Biochemist: This site on an archaeal phosphotyrosine protein phosphatase I domain-containing protein is rich in lysine and arginine, with an exposed loop alongside. How does a minibinder grip flexible, charged side chains and backbone groups that water already satisfies?

The target is: MNVLFICNQNKNRSKLAEHLFQDKFNARSAGLYNGKPLSKKQLSWADVVVVMDEEQRNEVEKRFPQLSVQKRILSFDIPDVYNYDNPQLKACLELKAKKFACYLS

The starting binder is: GKITYVNIQYEKDDDEYYVMSSEKKGSYGPQKEISKKQYNKLLKLAEKEGIEYEQEEDGDKYINFEVPSKKYKEVQ

Co-folded model of the target and the binder:
Amino acid sequence: MNVLFICNQNKNRSKLAEHLFQDKFNARSAGLYNGKPLSKKQLSWADVVVVMDEEQRNEVEKRFPQLSVQKRILSFDIPDVYNYDNPQLKACLELKAKKFACYLS
Amino acid sequence: GKITYVNIQYEKDDDEYYVMSSEKKGSYGPQKEISKKQYNKLLKLAEKEGIEYEQEEDGDKYINFEVPSKKYKEVQ
């Protein structure tokens, strides 16, 4: 299962998700508004895409309208209020991964 | 005048070139495939206007720049 985690800057939410779930999935991450924004290659690689809010889902679909229709896109709905090392971010990510387990396995 | 925010990309594996752009900072319109010739025109424009960000990864290339919208239209 190729899972691509996306957030705005690819520093905290998506980067930690990539690290946490390395052993459960082929996990990668990308950003939307960083210097290297999400590419077609990254999106094509994914079986499942995980964004952190609905605005990010909308931006992915806007940039890649045809390819996005082919992808399962989930929103974890985790706000941009946590640093990478915050234990609450880890707990939120693990809870959301459990909630969406049927789509991630 | 208006500013256009442009991202151009090269994907080595398929030898494909792409652009996405918007006059709204923080967003892009649909990504479109472009020719190598058009990519090189946009690259020259980016070099003239100032590259905001540039990265290469495994032969793939990513370039972000801003350009006056009038100048962007001239190279379309």

Structural biologist: It has to replace that water with well-placed polar partners and cover the hydrocarbon parts of the side chains. Every structure and binding outcome here is computed, not measured. Edits are always in the binder, and each mutant is compared with the parent sequence, the best design so far.

Biochemist: Take Pro30Lys + Tyr62Phe. Loop residue Pro30 rests on target Pro65, and Tyr62, in the third strand, lies against target Lys36. Suppose I claim this mutant binds better. Do you agree?

Structural biologist: I disagree; it's predicted to be about equal, so the parent sequence stays. Lys30 and Phe62 keep the same partners, suggesting that neither the proline ring nor the tyrosine hydroxyl is essential here.

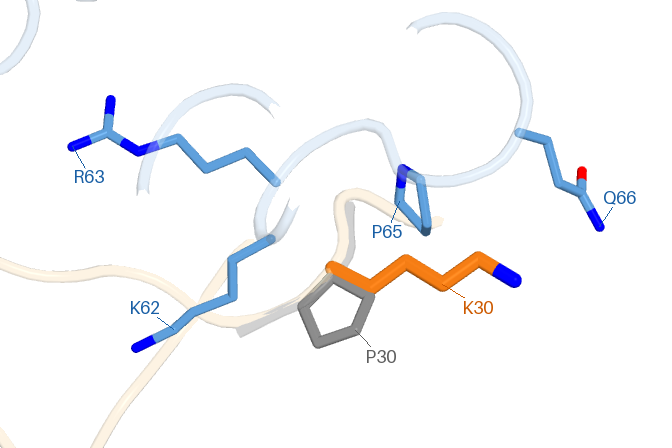
Pro30Lys near target Lys62, Arg63, Pro65 and Gln66, with the old side chain gray, the new one orange and target residues blue. These views use one predicted model apiece and draw its polar contacts as dashes; the text goes by what most predictions agree on, which may be fewer bonds.

Biochemist: Loop residue Tyr28 leans on target Arg63 and hydrogen-bonds through its backbone to target Glu59. Asp60, also in a loop, forms a salt bridge with target Lys41. What's Tyr28Asn + Asp60Asn likely to do to binding?

Structural biologist: Diminish it, according to the prediction. The mutant can't be placed reliably on the target. Losing either the ring or the charge could be responsible.

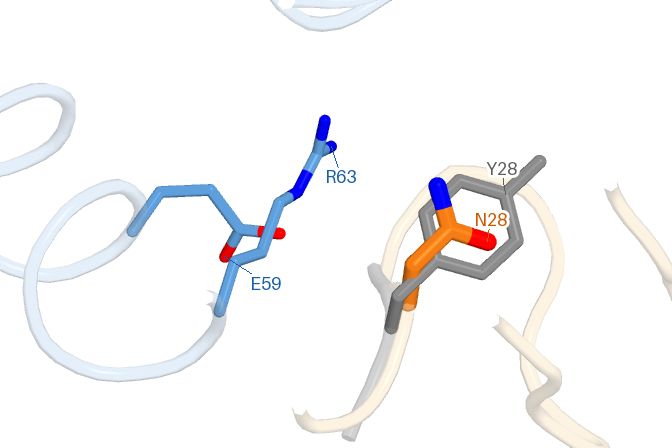
Tyr28Asn beside target Glu59 and Arg63.

Biochemist: Loop residue Gln55 only grazes target Lys36, while Tyr62 lies against it. Good or bad for binding: Gln55Glu + Tyr62Asn?

Structural biologist: Good, in the model, and this becomes the parent sequence. Glu55 has no lasting contact, but Asn62 stays against Lys36 and hydrogen-bonds to the backbone of target Pro37. Binder Gln9 now bonds to the backbone of target Leu38, and binder Glu56 takes over from Glu57 in pairing with Lys36. Binder Met20 and Tyr53 let go of target Pro37 and Gly35. A smaller residue may let polar groups reach this loop, though this mutant can't separate the edits.

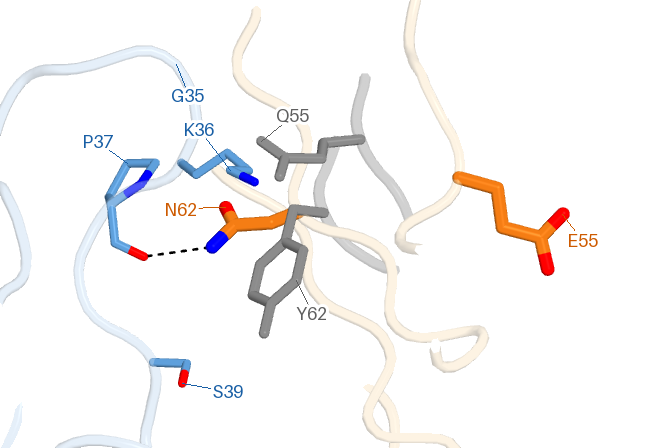
Tyr62Asn and Gln55Glu with target Gly35, Lys36, Pro37 and Ser39.

Biochemist: Loop residue Gln31 touches target Phe64 and shares a backbone-to-backbone hydrogen bond with target Arg63. Asn62 holds target Lys36 and Pro37. What's the predicted effect of Gln31Phe + Asn62Tyr?

Structural biologist: Negative, and strongly so. Phe31 keeps those contacts and adds target Lys40, but Tyr62 loses the Pro37 bond, and binder Gln9 and Glu56 release target Leu38 and Lys36. The extra packing apparently can't compensate.

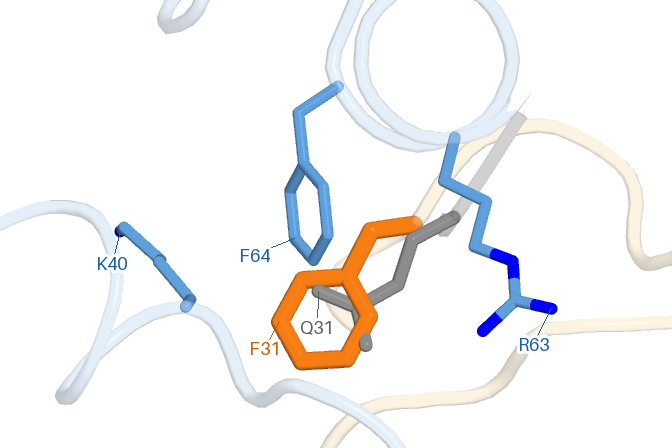
Gln31Phe among target Lys40, Arg63 and Phe64.

Biochemist: Glu54Ile + Asn62Tyr changes a loop residue with no stable target contact and replaces the amide bonded to target Pro37. My claim is that it beats the parent sequence. Agree or disagree?

Structural biologist: Disagree; it's predicted to bind worse. Ile54 stays clear of the target, while Tyr62 keeps only target Lys36. Binder Gln9 and Gly26 lose their bonds to target Leu38 and Tyr33. Either edit could contribute.

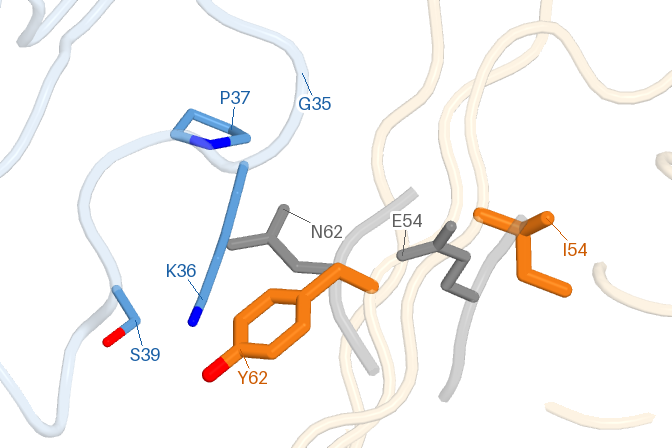
Asn62Tyr and Glu54Ile with target Gly35, Lys36, Pro37 and Ser39.

Biochemist: What's Asn62Tyr alone likely to do, given that the asparagine contacts target Lys36 and the Pro37 backbone?

Structural biologist: Likely diminish binding. Tyr62 covers target Gly35 and Lys36, but the Pro37 bond goes, along with binder Gln9's bond to target Leu38 and Glu56's salt bridge. Since Glu55 is still present, this isolates the value of Asn62. I infer that its short amide suits the exposed backbone better than a ring does.

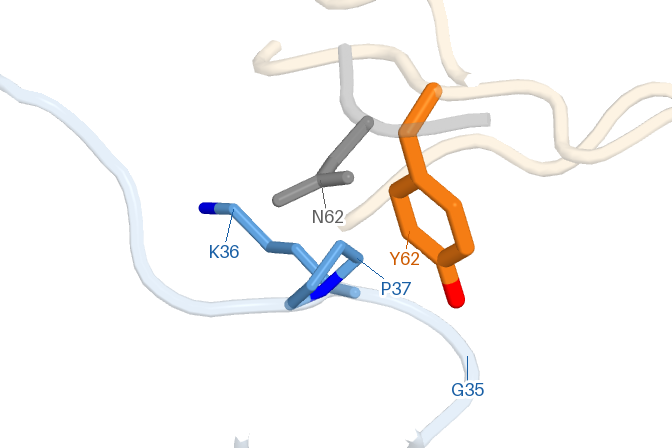
Asn62Tyr beside target Gly35, Lys36 and Pro37.

Biochemist: Val6, in the first strand, has no lasting target contact, and Asn62 again starts out bonded to target Pro37. Good or bad: Val6Thr + Asn62Tyr?

Structural biologist: Bad, as modelled. Thr6 doesn't engage the target either, and the bonds to target Pro37, Leu38 and Tyr33 disappear. Tyrosine alone already costs something, so I can't blame the threonine.

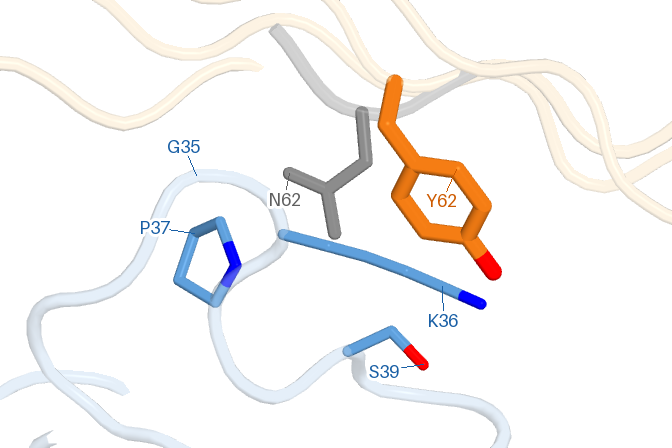
Asn62Tyr with target Gly35, Lys36, Pro37 and Ser39.

Biochemist: Tyr28 has its ring against target Arg63 and its backbone bonded to target Glu59. What's the expected effect of Tyr28Leu?

Structural biologist: Negative. Leu28 keeps both contacts, so their mere presence doesn't explain it. A flat aromatic ring may suit arginine's guanidinium better than an aliphatic chain, which would also fit the loss with asparagine.

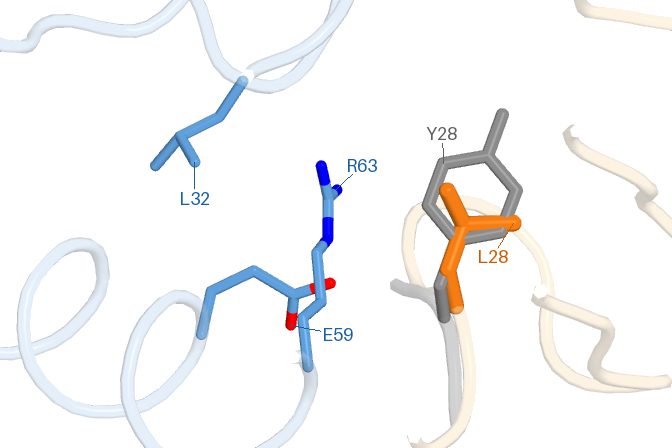
Tyr28Leu near target Leu32, Glu59 and Arg63.

Biochemist: Gln31 meets target Arg63 and Phe64, and loop residue Asp58 forms a salt bridge with target Lys41 in this parent sequence. I propose that Gln31Met + Asp58Tyr binds better. Agreed?

Structural biologist: No, it's predicted to bind far worse, and no dependable arrangement emerges. Removing the amide or the carboxylate might be the cause; I can't tell which.

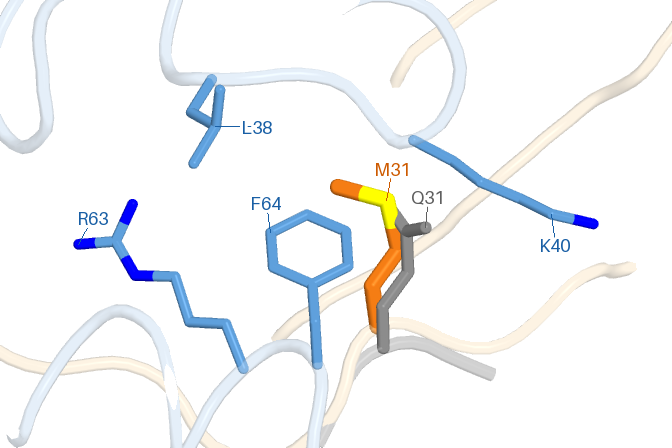
Gln31Met among target Leu38, Lys40, Arg63 and Phe64.

Biochemist: Glu54 has no consistent partner on the target. What's Glu54Ile likely to do by itself?

Structural biologist: Likely diminish binding, and greatly. Ile54 has no partner either, yet binder Glu56 loses target Lys36, which Glu55 now touches, and binder Gln9 loses target Leu38. Perhaps the binder's loop shifts. The contacts don't explain why the loss is larger than when Asn62Tyr accompanies it.

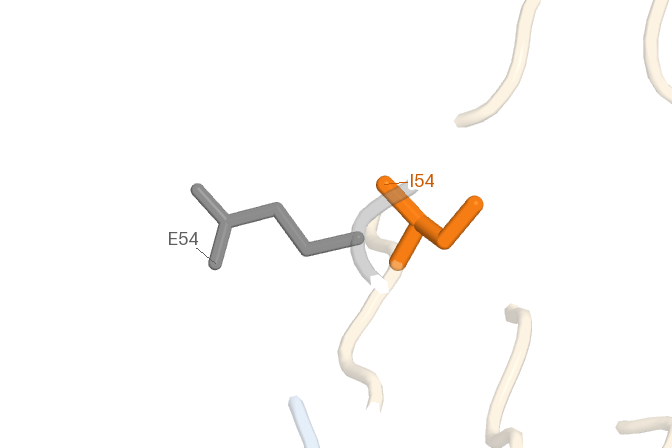
Glu54Ile, with the old binder laid onto the new pose and no target residue close enough to draw.

Biochemist: Loop residue Gly29 just brushes target Lys62 and Arg63. Is Gly29Asn good or bad for binding?

Structural biologist: Good, by the prediction, and it joins the parent sequence. Asn29 brushes the same residues just as lightly, so contacts don't account for the gain. Replacing flexible glycine might steady the loop that carries binder Ser27, Tyr28 and Gln31.

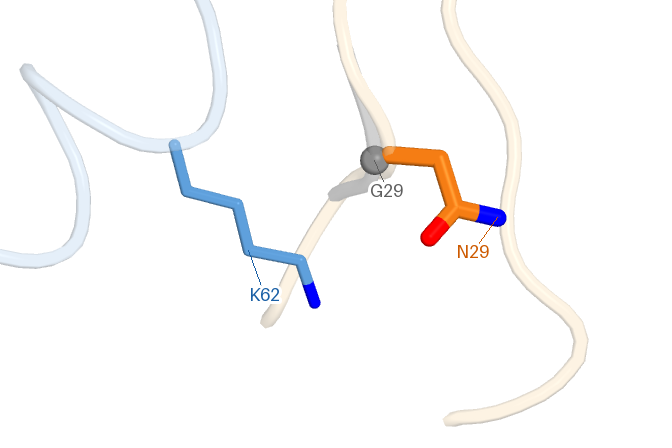
Gly29Asn near target Lys62.

Biochemist: Gln9, in the first strand, now bonds to the backbone of target Pro37 and Leu38 and touches Ser39. Gln31 still meets target Arg63 and Phe64. A verdict on the predicted effect of Gln9Thr + Gln31Leu?

Structural biologist: Negative, by a wide margin. Thr9 loses hold of the target, probably because it's too short. Leu31 keeps the old contacts and adds target Lys40, but binder Glu11 loses its bond to that lysine's backbone, and Glu56 leaves target Lys36. Both edits are suspects.

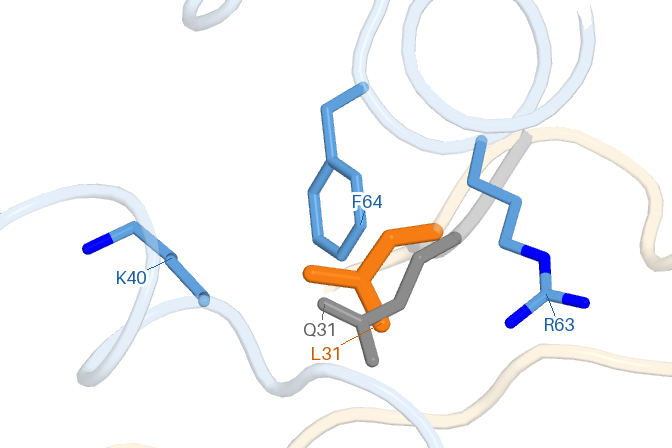
Gln31Leu among target Lys40, Arg63 and Phe64.

Biochemist: With Asn29 in place, Asn62 still contacts target Lys36 and Pro37. Say I claim that Asn62Tyr improves this parent sequence. Agree or disagree?

Structural biologist: Disagree; the computed outcome is far worse. Tyr62 keeps only Lys36. Binder Gln9 loses its bonds to target Pro37 and Leu38, and Glu11 its bond to target Lys40. Binder Met20 and Tyr53 move back against the target loop, but that packing seems a poor trade for the hydrogen bonds.

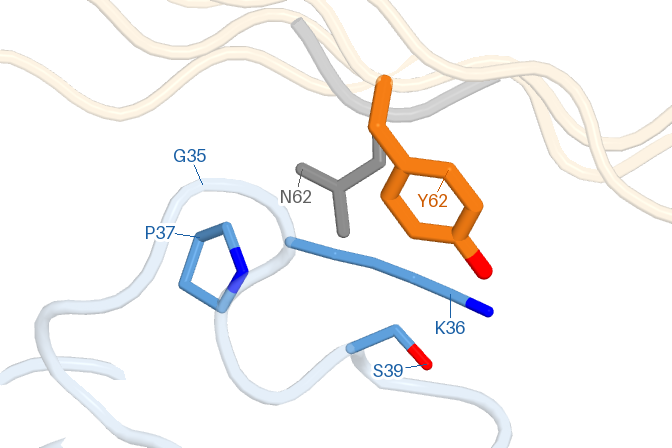
Asn62Tyr beside target Gly35, Lys36, Pro37 and Ser39.

Biochemist: Asn7, in the first strand, skims target Pro37, and loop residue Ser27 hydrogen-bonds to target Glu59 and Lys62. What's Asn7Phe + Ser27Asn likely to do?

Structural biologist: Likely diminish binding sharply, with no trustworthy placement on the target. Both replacements are larger, so crowding at either position is plausible.

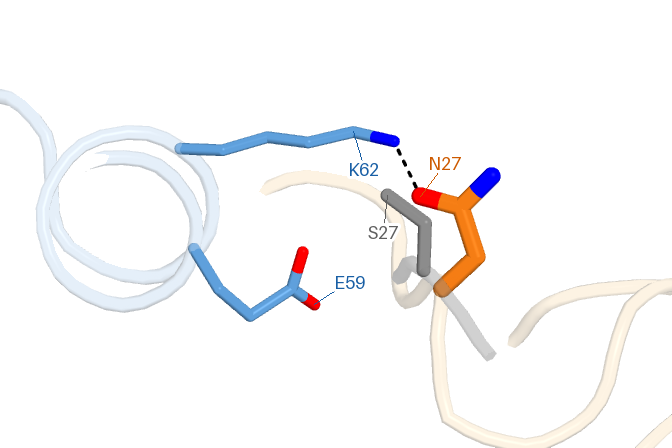
Ser27Asn beside target Glu59 and Lys62.

Biochemist: Gln31 lies against target Phe64, its backbone bonded to target Arg63. Good or bad: Gln31Phe on its own?

Structural biologist: Very bad, in the prediction, and the binding mode becomes uncertain. This time position 31 alone is responsible. Given the leucine and methionine mutants too, I suspect this spot prefers a polar tip, despite the neighboring target phenylalanine.

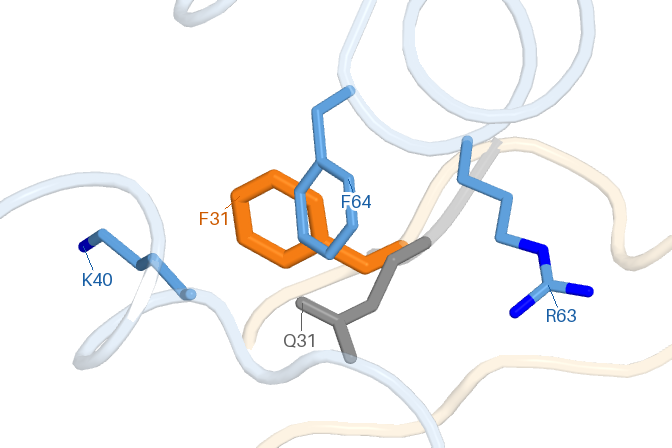
Gln31Phe with target Lys40, Arg63 and Phe64.

Biochemist: Ser27 links target Glu59 and Lys62, and Pro30 rests on target Pro65. How is Ser27Asp + Pro30Asn expected to affect binding?

Structural biologist: Negatively, and severely. The model finds no convincing complex. A small hydroxyl can both donate and accept hydrogen bonds, whereas aspartate is bulkier and might repel Glu59. The proline edit could matter too.

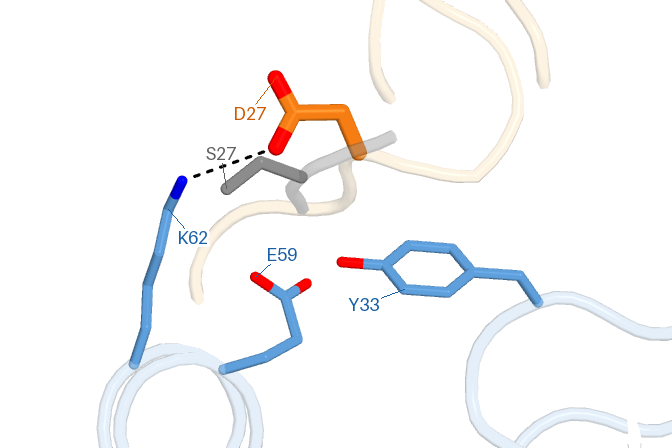
Ser27Asp near target Tyr33, Glu59 and Lys62.

Biochemist: Gln9 bonds to target Pro37 and Leu38 and touches Ser39, while Asp58 now only grazes target Lys41. My claim: Gln9Met + Asp58Tyr is the better binder. Do you agree?

Structural biologist: I disagree; it's predicted to be much worse. Met9 lies against Pro37 and Ser39 but has no amide for their stretch of backbone, and Tyr58 finds no lasting partner. Binder Glu11 trades its bonds to target Lys40 and Lys41 for one to Ser39. Length alone seems insufficient at position 9, though Tyr58 may share the blame.

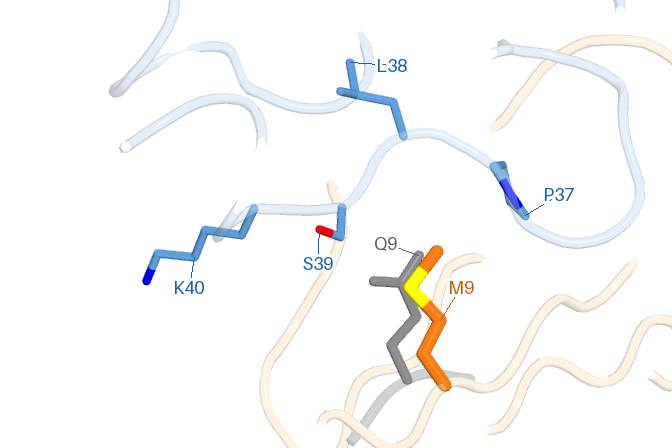
Gln9Met with target Pro37, Leu38, Ser39 and Lys40.

Biochemist: Asn7 skims target Pro37, and Asn62 bonds to its backbone while touching target Lys36. What's Asn7Glu + Asn62Asp likely to do?

Structural biologist: Likely diminish binding heavily, leaving no reliable docked structure. Proline's backbone offers only a carbonyl, and aspartate, unlike asparagine, can't donate to it. That may outweigh any attraction to Lys36, although Glu7 could also interfere.

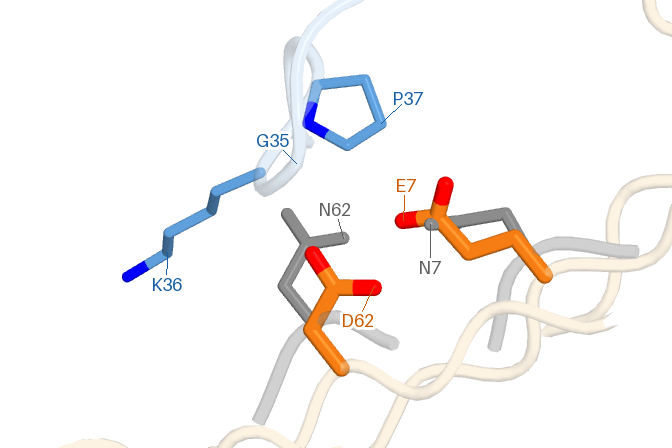
Asn62Asp and Asn7Glu with target Gly35, Lys36 and Pro37.

Biochemist: Which design is best overall?

Structural biologist: The one carrying Gly29Asn + Gln55Glu + Tyr62Asn. It's predicted to bind far better than the start, with a confidently modelled interface.

Its sequence is: GKITYVNIQYEKDDDEYYVMSSEKKGSYNPQKEISKKQYNKLLKLAEKEGIEYEEEEDGDKNINFEVPSKKYKEVQ

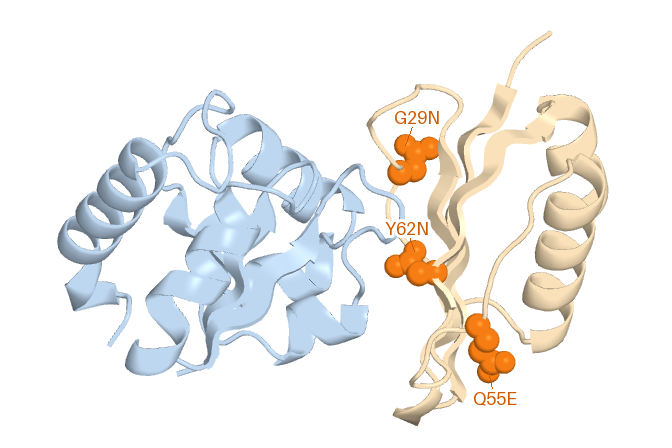
The final complex, with the target pale blue, the binder pale orange and side chains that differ from the start as orange spheres.

Biochemist: So what does this target want from a binder?

Structural biologist: The predictions favor polar side chains along its exposed backbone. Binder Asn62 and Gln9 bond to target Pro37, Gln9 also to Leu38, Asn64 to Asn34, and Glu11 to Lys40 and Lys41. Binder carboxylates meet the target's lysines, Glu56 at Lys36, and Asp13 and Asp60 at Lys41, while binder Tyr18 covers Lys40. Several of these are never edited alone, so their importance is inferred.

Around target Glu59 to Pro65, the predictions favor aromatic Tyr28 against Arg63, asparagine over glycine at 29, glutamine at 31 and, less certainly, a small hydroxyl at 27. They argue against tyrosine at 62, leucine at 28, phenylalanine at 31 and isoleucine at 54, and probably against removing the amide at 9. Above all, they disfavor trading hydrogen bonds to the target's backbone for hydrophobic bulk.